Interviewer: The target is an AMIN domain-containing protein from Nocardioides: MTMLQAATEDRIAIHTVKNPAAGQLVEIGAGNRLDVKFTHGLTSSWEVVTRPVNLVPLAVGRASFSFLAFRTDVPVQELVLRRSSGETRTLRVVTQP

The starting binder is a nanobody: QVQLVESGGGLVQAGGSLRLSCAASGSTISNYYMGWYRQAPGKERELVAAISSSGDETYYADSVKGRFTISRDNAKNTVYLQMNSLKPEDTAVYYCAAVVRGATFDYWGQGTQVTVSS

Predicted starting complex, target first:
């Protein structure tokens, strides 16, 4: 089971998206971690509103925007975050094999 | 509607083993990514292990790699977490979750307590 052991022992690459632009395209390999970070406002908070099914959250809570990307046949999926003001950011996520 | 019921938790000595079960009803779990999360007091609920809908991809948190194994049994509509070489740091309420498109996890079990004494 060389492939399973390699996957168990391999370091997961982390793809960090800081302050995403509206409609930003994000490409991530299957098996890797996607982090979304915002650097503004202690009084502002973001929350996940729409999540692609293949992006499994690493933690549950408003403070965490880290996801493990599983393989998917869907070419482009949307991850939508919303801040307390009502402003949204839509990321267009492409998960590569 | 999917209902998830965890079982298999309890008190165990460090170094021991437990097998958690997550029995699903109301719908087959074959279309869902399934995950085990845990929550210790004062901490966020965090992903421990996940398994793809097809079962061919698994994920383990670094803190449990080599000790925990997630698996699924389609005939029983059940997901398992085999936990070996348990440590006091593994003490938490363990939750089974089914991942649904478009939202955070929509289906959670009630949780099962795991307590590891030194």
């Amino acid at each position: 089971m060389t492939m399973l052991q390699a996957a168990t022992e391999d370091r997961i690459a982390i793809h960090t998206v800081k302050n995403p632009a509206a409609g930003q395209l994000v490409e991530i390999g299957a098996g890797n971690r996607l982090d979304v970070k915002f650097t503004h406002g202690l009084t502002s908070s973001w929350e996940v509103v729409t999540r692609p099914v293949n992006l499994v959250p690493l933690a549950v809570g408003r403070a965490s925007f880290s996801f493990l990307a599983f393989r998917t046949d869907v070419p482009v999926q949307e991850l939508v975050l919303r801040r307390s003001s009502g402003e949204t950011r839509t990321l267009r996520v492409v998960t590569q094999p | 509607q999917v209902q998830l019921v965890e079982s298999g938790g309890g008190l165990v000595q460090a170094g021991g083993s437990l097998r958690l079960s997550c029995a699903a009803s109301g719908s087959t779990i074959s279309n869902y990514y399934m995950g085990w999360y845990r929550q210790a007091p004062g901490k966020e609920r965090e992903l421990v292990a996940a398994i793809s809908s097809s079962g061919d991809e698994t994920y383990y948190a670094d803190s449990v790699k080599g000790r925990f194994t997630i698996s699924r049994d389609n005939a029983k509509n059940t997901v398992y977490l085999q936990m070996n070489s348990l440590k006091p740091e593994d003490t938490a309420v363990y939750y089974c979750a089914a991942v649904v498109r478009g939202a955070t996890f929509d289906y959670w079990g009630q949780g099962t307590q795991v307590t590891v004494s030194s």

How does it sit?

Designer: All structures and outcomes here are computed predictions, not assay results. Numbering is sequential along each chain, with no antibody scheme.

The binder's framework residues Tyr37, Arg45, Leu47 and Trp108 lie along the target's Val56 to Val60, with hydrogen bonds to its backbone. The CDR1 and CDR2 loops gather around target Phe70 and Arg71, while CDR3 reaches target Arg51, Val53, Val56 and Pro57. Each change is made to the best binder so far, the template.

Interviewer: In CDR2, Glu57 rests against target Phe70 and Arg71 and hydrogen-bonds to the arginine's backbone. Consider glutamate 57 to tryptophan. Does it raise, lower or preserve predicted binding?

Designer: It lowers it. Tryptophan touches target Gly31 and Phe70 but loses Arg71. A bulky neutral ring seems a poor substitute for an acid beside that positive charge.

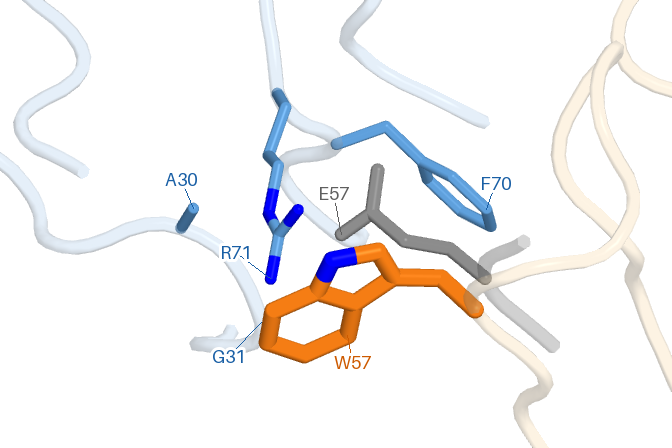
Glutamate 57 to tryptophan near target Gly31, Phe70 and Arg71, with the old side chain gray, the new orange and the target blue. Each close-up shows one of several predicted models, with close polar atoms joined by dashes; the text counts only contacts that most of the models share.

Interviewer: How would binding shift with glutamate 57 to aspartate?

Designer: It is not predicted to shift. The shorter acid keeps Phe70 and trades the backbone bond for a salt bridge to Arg71, which may compensate. Elsewhere, binder Asp106 pairs with target Arg51, while CDR3 loses contact with target Val53 and Pro57.

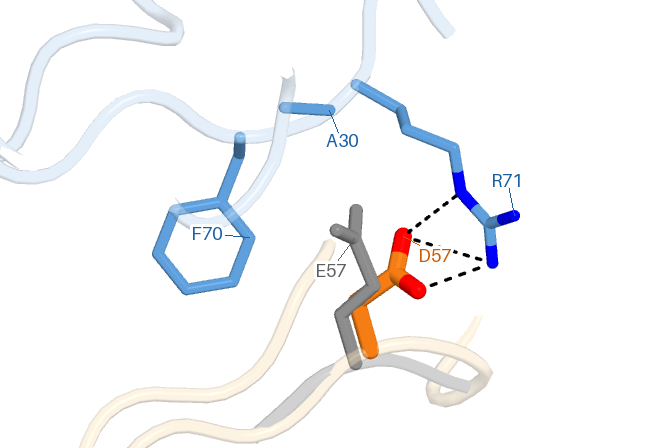
Glutamate 57 to aspartate, with target Ala30, Phe70 and Arg71.

Interviewer: Its neighbour Asp56 forms a salt bridge with target Arg71. Would aspartate 56 to glycine bind more weakly or more strongly than the template?

Designer: Roughly equally, by prediction. Glycine makes no lasting contact, and binder Tyr37 slips off target Val60. The bridge appears dispensable, perhaps because Glu57 still engages Arg71.

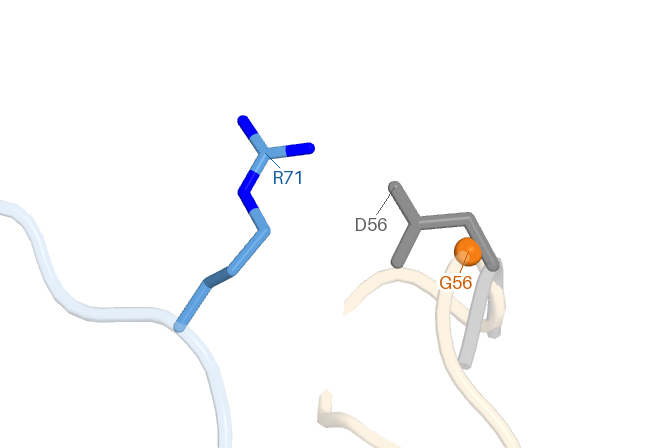
Aspartate 56 to glycine, with target Arg71.

Interviewer: Ala50 and Ser52 in CDR2 both touch target Phe70. How does a design with alanine 50 to leucine and serine 52 to aspartate compare?

Designer: It is predicted to fall far below the template, and no reliable bound arrangement emerges. Leucine may crowd the ring, or aspartate may bury a charge against it. The pair cannot tell us which.

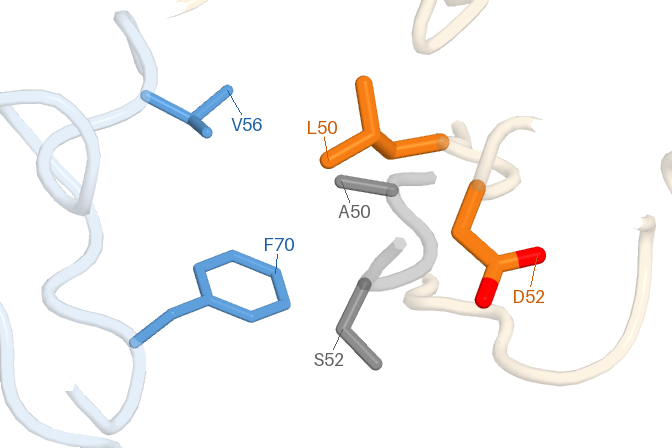
Alanine 50 to leucine and serine 52 to aspartate, with target Val56 and Phe70.

Interviewer: Tyr33 in CDR1 touches target Val53, Asn54 and Phe70 and hydrogen-bonds to Arg71's backbone. Thr104 in CDR3 bonds through its backbone to target Arg51. Consider tyrosine 33 to tryptophan with threonine 104 to serine.

Designer: Predicted binding drops sharply, and the binder cannot be placed with confidence. Serine keeps the backbone that made the bond, so I suspect the larger ring, though this design does not separate them.

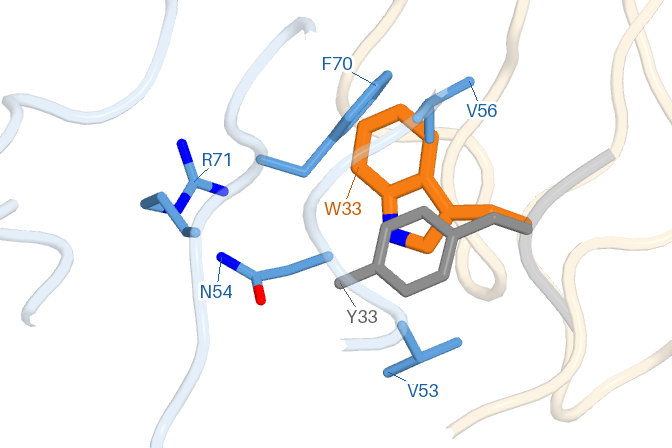
Tyrosine 33 to tryptophan, laid onto the earlier pose, with target Val53, Asn54, Val56, Phe70 and Arg71.

Interviewer: Ala103 in CDR3 also bonds to target Arg51 through its backbone. What would alanine 103 to leucine do?

Designer: Predicted binding holds steady. Leucine only grazes target Val49. The loop's contacts reshuffle: Val99, Thr104 and Asp106 pick up target Val48, Val56 and Arg51 between them, while Phe105 leaves Pro57. Gains and losses may cancel.

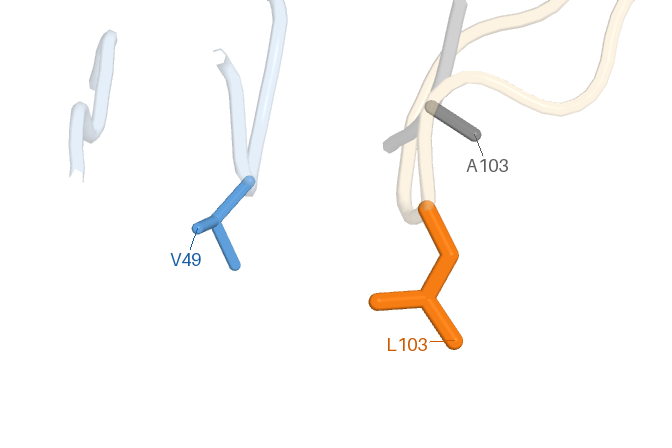
Alanine 103 to leucine, with target Val49.

Interviewer: Back to Ser52, against target Phe70. Would serine 52 to isoleucine bind more weakly or more strongly?

Designer: Far more weakly, the prediction says, with no dependable docking. A greasy side chain might seem to suit phenylalanine, but there is probably too little room for this branched one.

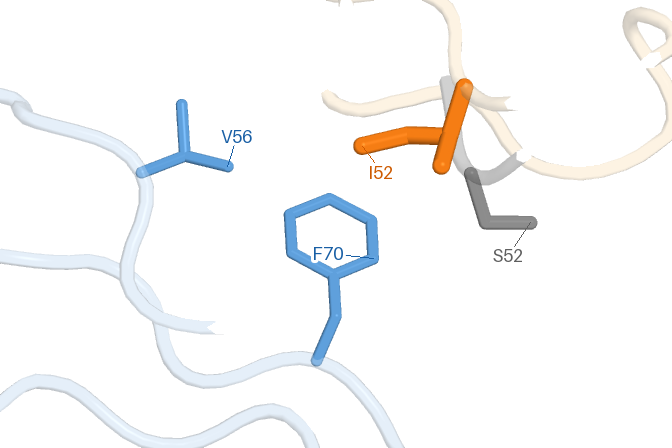
Serine 52 to isoleucine, with target Val56 and Phe70.

Interviewer: Phe105 in CDR3 lies against target Val56 and Pro57. Evaluate phenylalanine 105 to serine.

Designer: It is expected to match the template. Serine has no persistent contact, but binder Val99 moves from target Val53 to Val56, and Asp106 pairs with target Arg51. Neighbours apparently cover for the missing ring.

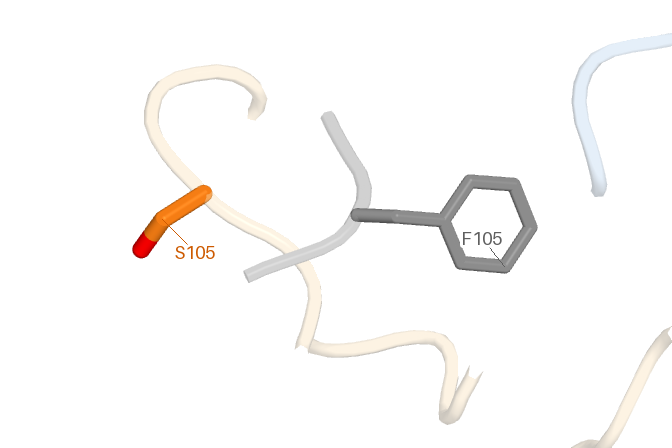
Phenylalanine 105 to serine, with the old binder laid onto the new pose and no target residue close enough to draw.

Interviewer: Tyr59 in CDR2 nestles against target Ile12, Leu58 and Leu68. Does tyrosine 59 to asparagine raise, lower or preserve predicted binding?

Designer: It lowers it greatly, leaving no convincing complex. A short polar amide probably cannot cover that hydrophobic patch as the ring does.

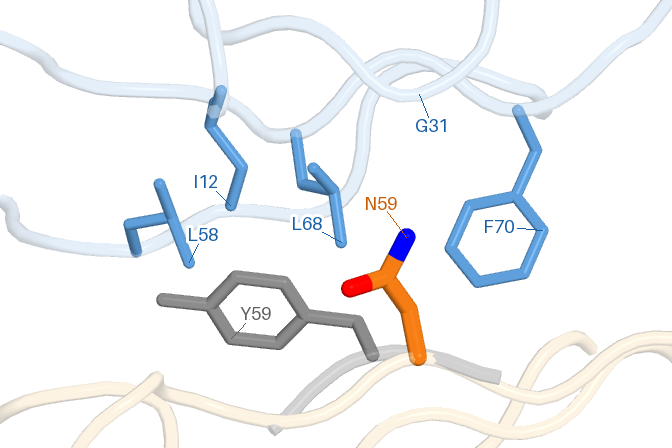
Tyrosine 59 to asparagine, with target Ile12, Gly31, Leu58, Leu68 and Phe70.

Interviewer: How would binding shift with alanine 103 to aspartate, at that backbone link to target Arg51?

Designer: No real shift is predicted. Aspartate merely brushes Arg51, and binder Val99 loses target Val53. With alanine, leucine and aspartate faring alike, this side chain seems to matter little.

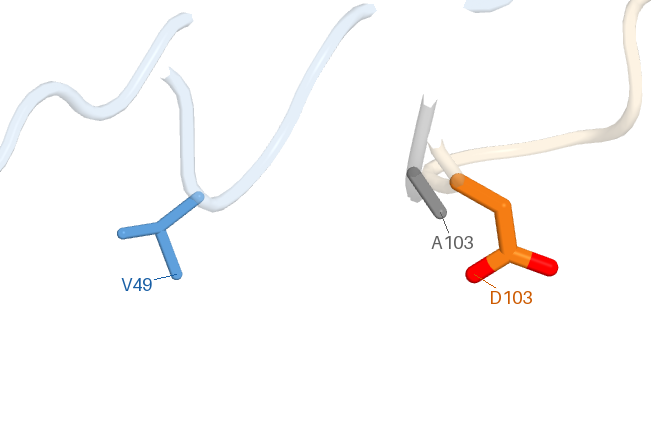
Alanine 103 to aspartate, with target Val49.

Interviewer: Ser52 and Glu57 both touch target Phe70, and the glutamate also holds Arg71. Would serine 52 to threonine with glutamate 57 to threonine be weaker or stronger?

Designer: Weaker, in the prediction. Both threonines touch Phe70, but position 57 lets go of Arg71, and binder Val99 loses target Val53. Losing the acid would fit the tryptophan result, though branching at 52 could contribute.

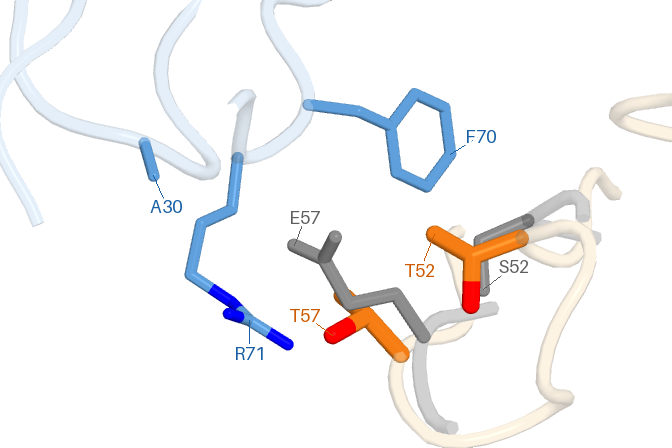
Serine 52 and glutamate 57 each to threonine, with target Ala30, Phe70 and Arg71.

Interviewer: Evaluate tyrosine 59 to aspartate, on the patch formed by target Ile12, Leu58 and Leu68.

Designer: It is predicted to underperform badly, with no trustworthy placement. Besides removing the ring, it puts a charge against hydrocarbon, where shedding water is likely costly.

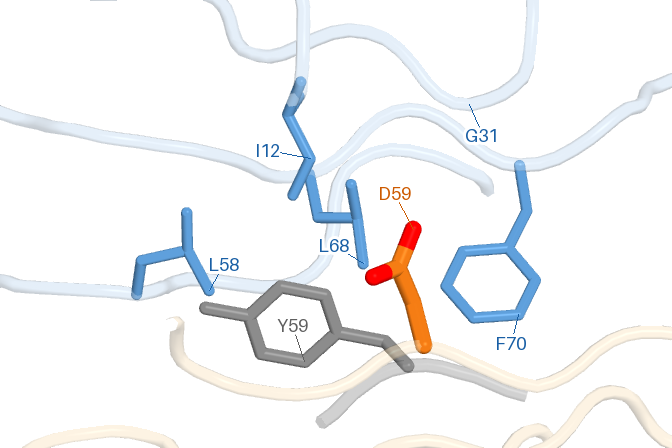
Tyrosine 59 to aspartate, with target Ile12, Gly31, Leu58, Leu68 and Phe70.

Interviewer: Consider tyrosine 33 to tryptophan alone, amid target Val53, Asn54, Phe70 and Arg71.

Designer: Predicted binding falls steeply, again without a credible complex. This change is therefore enough to account for the earlier pair's result. The double ring is probably too large for the space.

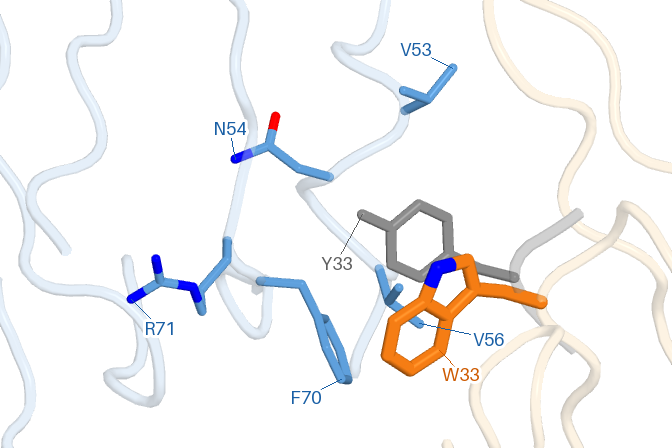
Tyrosine 33 to tryptophan, with target Val53, Asn54, Val56, Phe70 and Arg71.

Interviewer: How would binding shift with phenylalanine 105 to isoleucine, over target Val56 and Pro57?

Designer: It is predicted to strengthen, and this design becomes the template. Isoleucine keeps Pro57, while binder Val99 moves from target Val53 to Val56. Serine allowed that move too but lost Pro57, so a compact hydrophobic residue may offer both benefits.

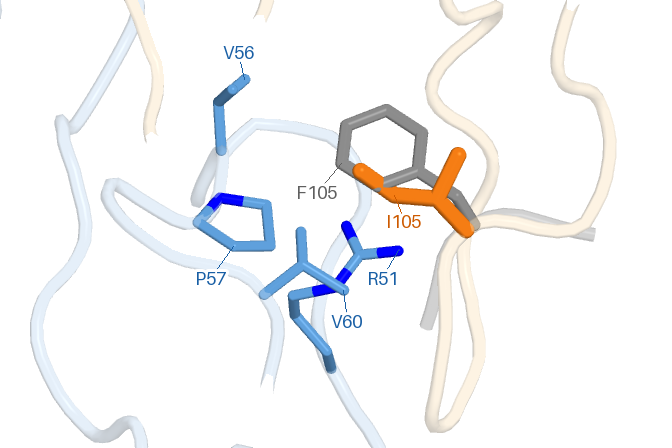
Phenylalanine 105 to isoleucine, with target Arg51, Val56, Pro57 and Val60.

Interviewer: With Ile105 in place, return to Tyr33, which touches target Val53, Asn54 and Phe70 and bonds to Arg71. Would tyrosine 33 to leucine be weaker or stronger?

Designer: Stronger, by prediction, so Leu33 joins the template. Leucine retains only Phe70, and the hydrogen bond is gone. The contacts alone don't explain the gain, but together with tryptophan it suggests a cramped site that prefers less bulk.

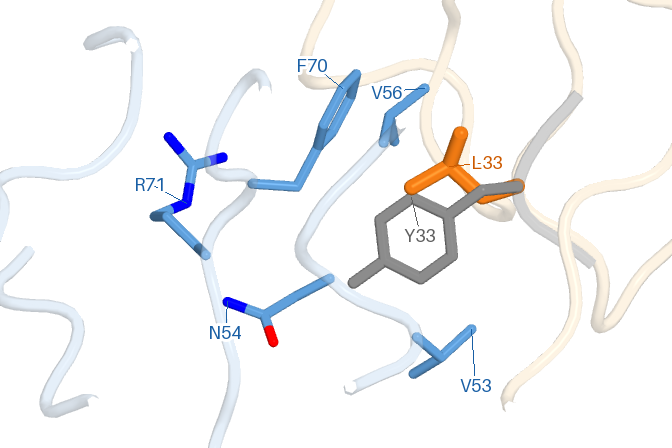
Tyrosine 33 to leucine, with target Val53, Asn54, Val56, Phe70 and Arg71.

Interviewer: In this template, Tyr59 touches target Leu68 and Phe70. Evaluate tyrosine 59 to isoleucine.

Designer: It is expected to do far worse. Isoleucine touches the same two residues, so the contacts don't account for it. Hydrophobicity alone seems insufficient, and tyrosine's reach or flat shape may matter.

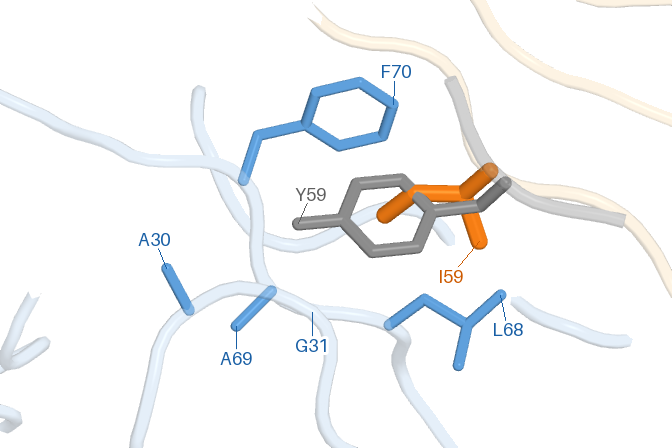
Tyrosine 59 to isoleucine, with target Ala30, Gly31, Leu68, Ala69 and Phe70.

Interviewer: In CDR3, Val99 now touches target Val56, and Arg101 touches target Val53. Consider valine 99 to phenylalanine with arginine 101 to glycine. What happens to predicted binding?

Designer: It rises, and both changes are kept. Phenylalanine spans target Val56 and Pro57, while glycine just skims Arg51 and Val53. Binder Val100 loses a backbone bond to Arg51, and Ala103 leaves target Val49. The ring may cover the hydrophobic surface better, or glycine may relax the loop and remove a positive charge near Arg51. Neither can be credited alone.

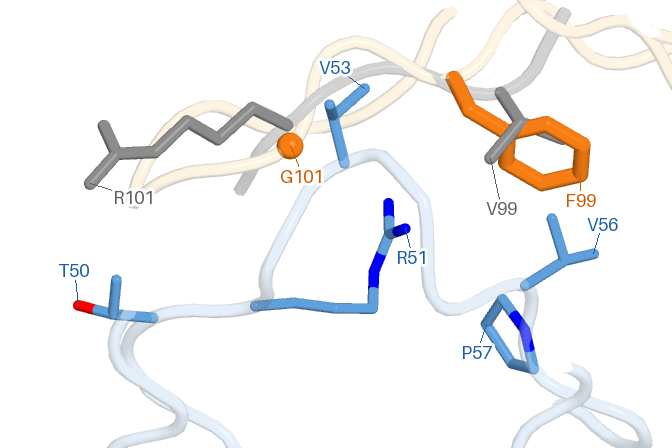
Valine 99 to phenylalanine and arginine 101 to glycine, with target Thr50, Arg51, Val53, Val56 and Pro57.

Interviewer: Which design is best overall?

Designer: The one carrying Leu33, Phe99, Gly101 and Ile105. It is predicted to bind far better than the start, with a confidently modelled interface. Its sequence is: QVQLVESGGGLVQAGGSLRLSCAASGSTISNYLMGWYRQAPGKERELVAAISSSGDETYYADSVKGRFTISRDNAKNTVYLQMNSLKPEDTAVYYCAAFVGGATIDYWGQGTQVTVSS

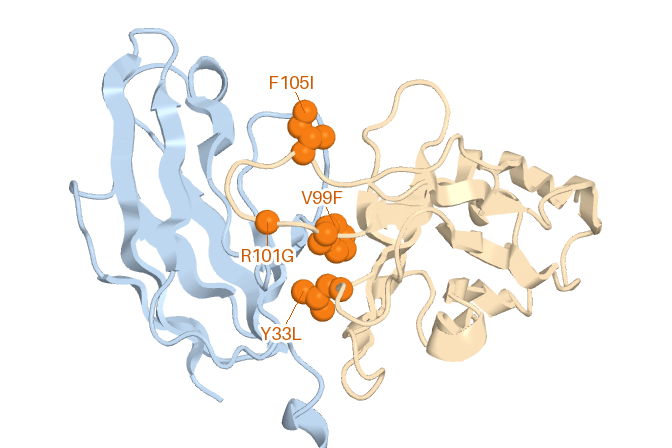
The final complex, with the target pale blue, the binder pale orange and side chains that differ from the start as orange spheres.

Interviewer: So what does this target want from a binder?

Designer: The predictions favor close-fitting side chains around target Phe70: leucine at binder position 33, and the small Ala50 and Ser52. They favor tyrosine at 59 for target Ile12, Leu58 and Leu68, and an acid at 57 for Arg71. Near target Val56 and Pro57 they favor isoleucine at 105, although it has no steady contact in the final complex, and Phe99 together with Gly101.

The final model also uses binder Tyr37, Arg45, Leu47 and Trp108 along target Val56 to Val60, Glu44 against target Arg62, and Gly102 and Asp106 against target Arg51. These positions are never varied, so their preferences are unknown. Positions 56 and 103 look forgiving.

The predictions argue against tryptophan at 33 or 57, isoleucine at 52, Leu50 combined with Asp52, threonine at both 52 and 57, and asparagine, aspartate or isoleucine in place of Tyr59.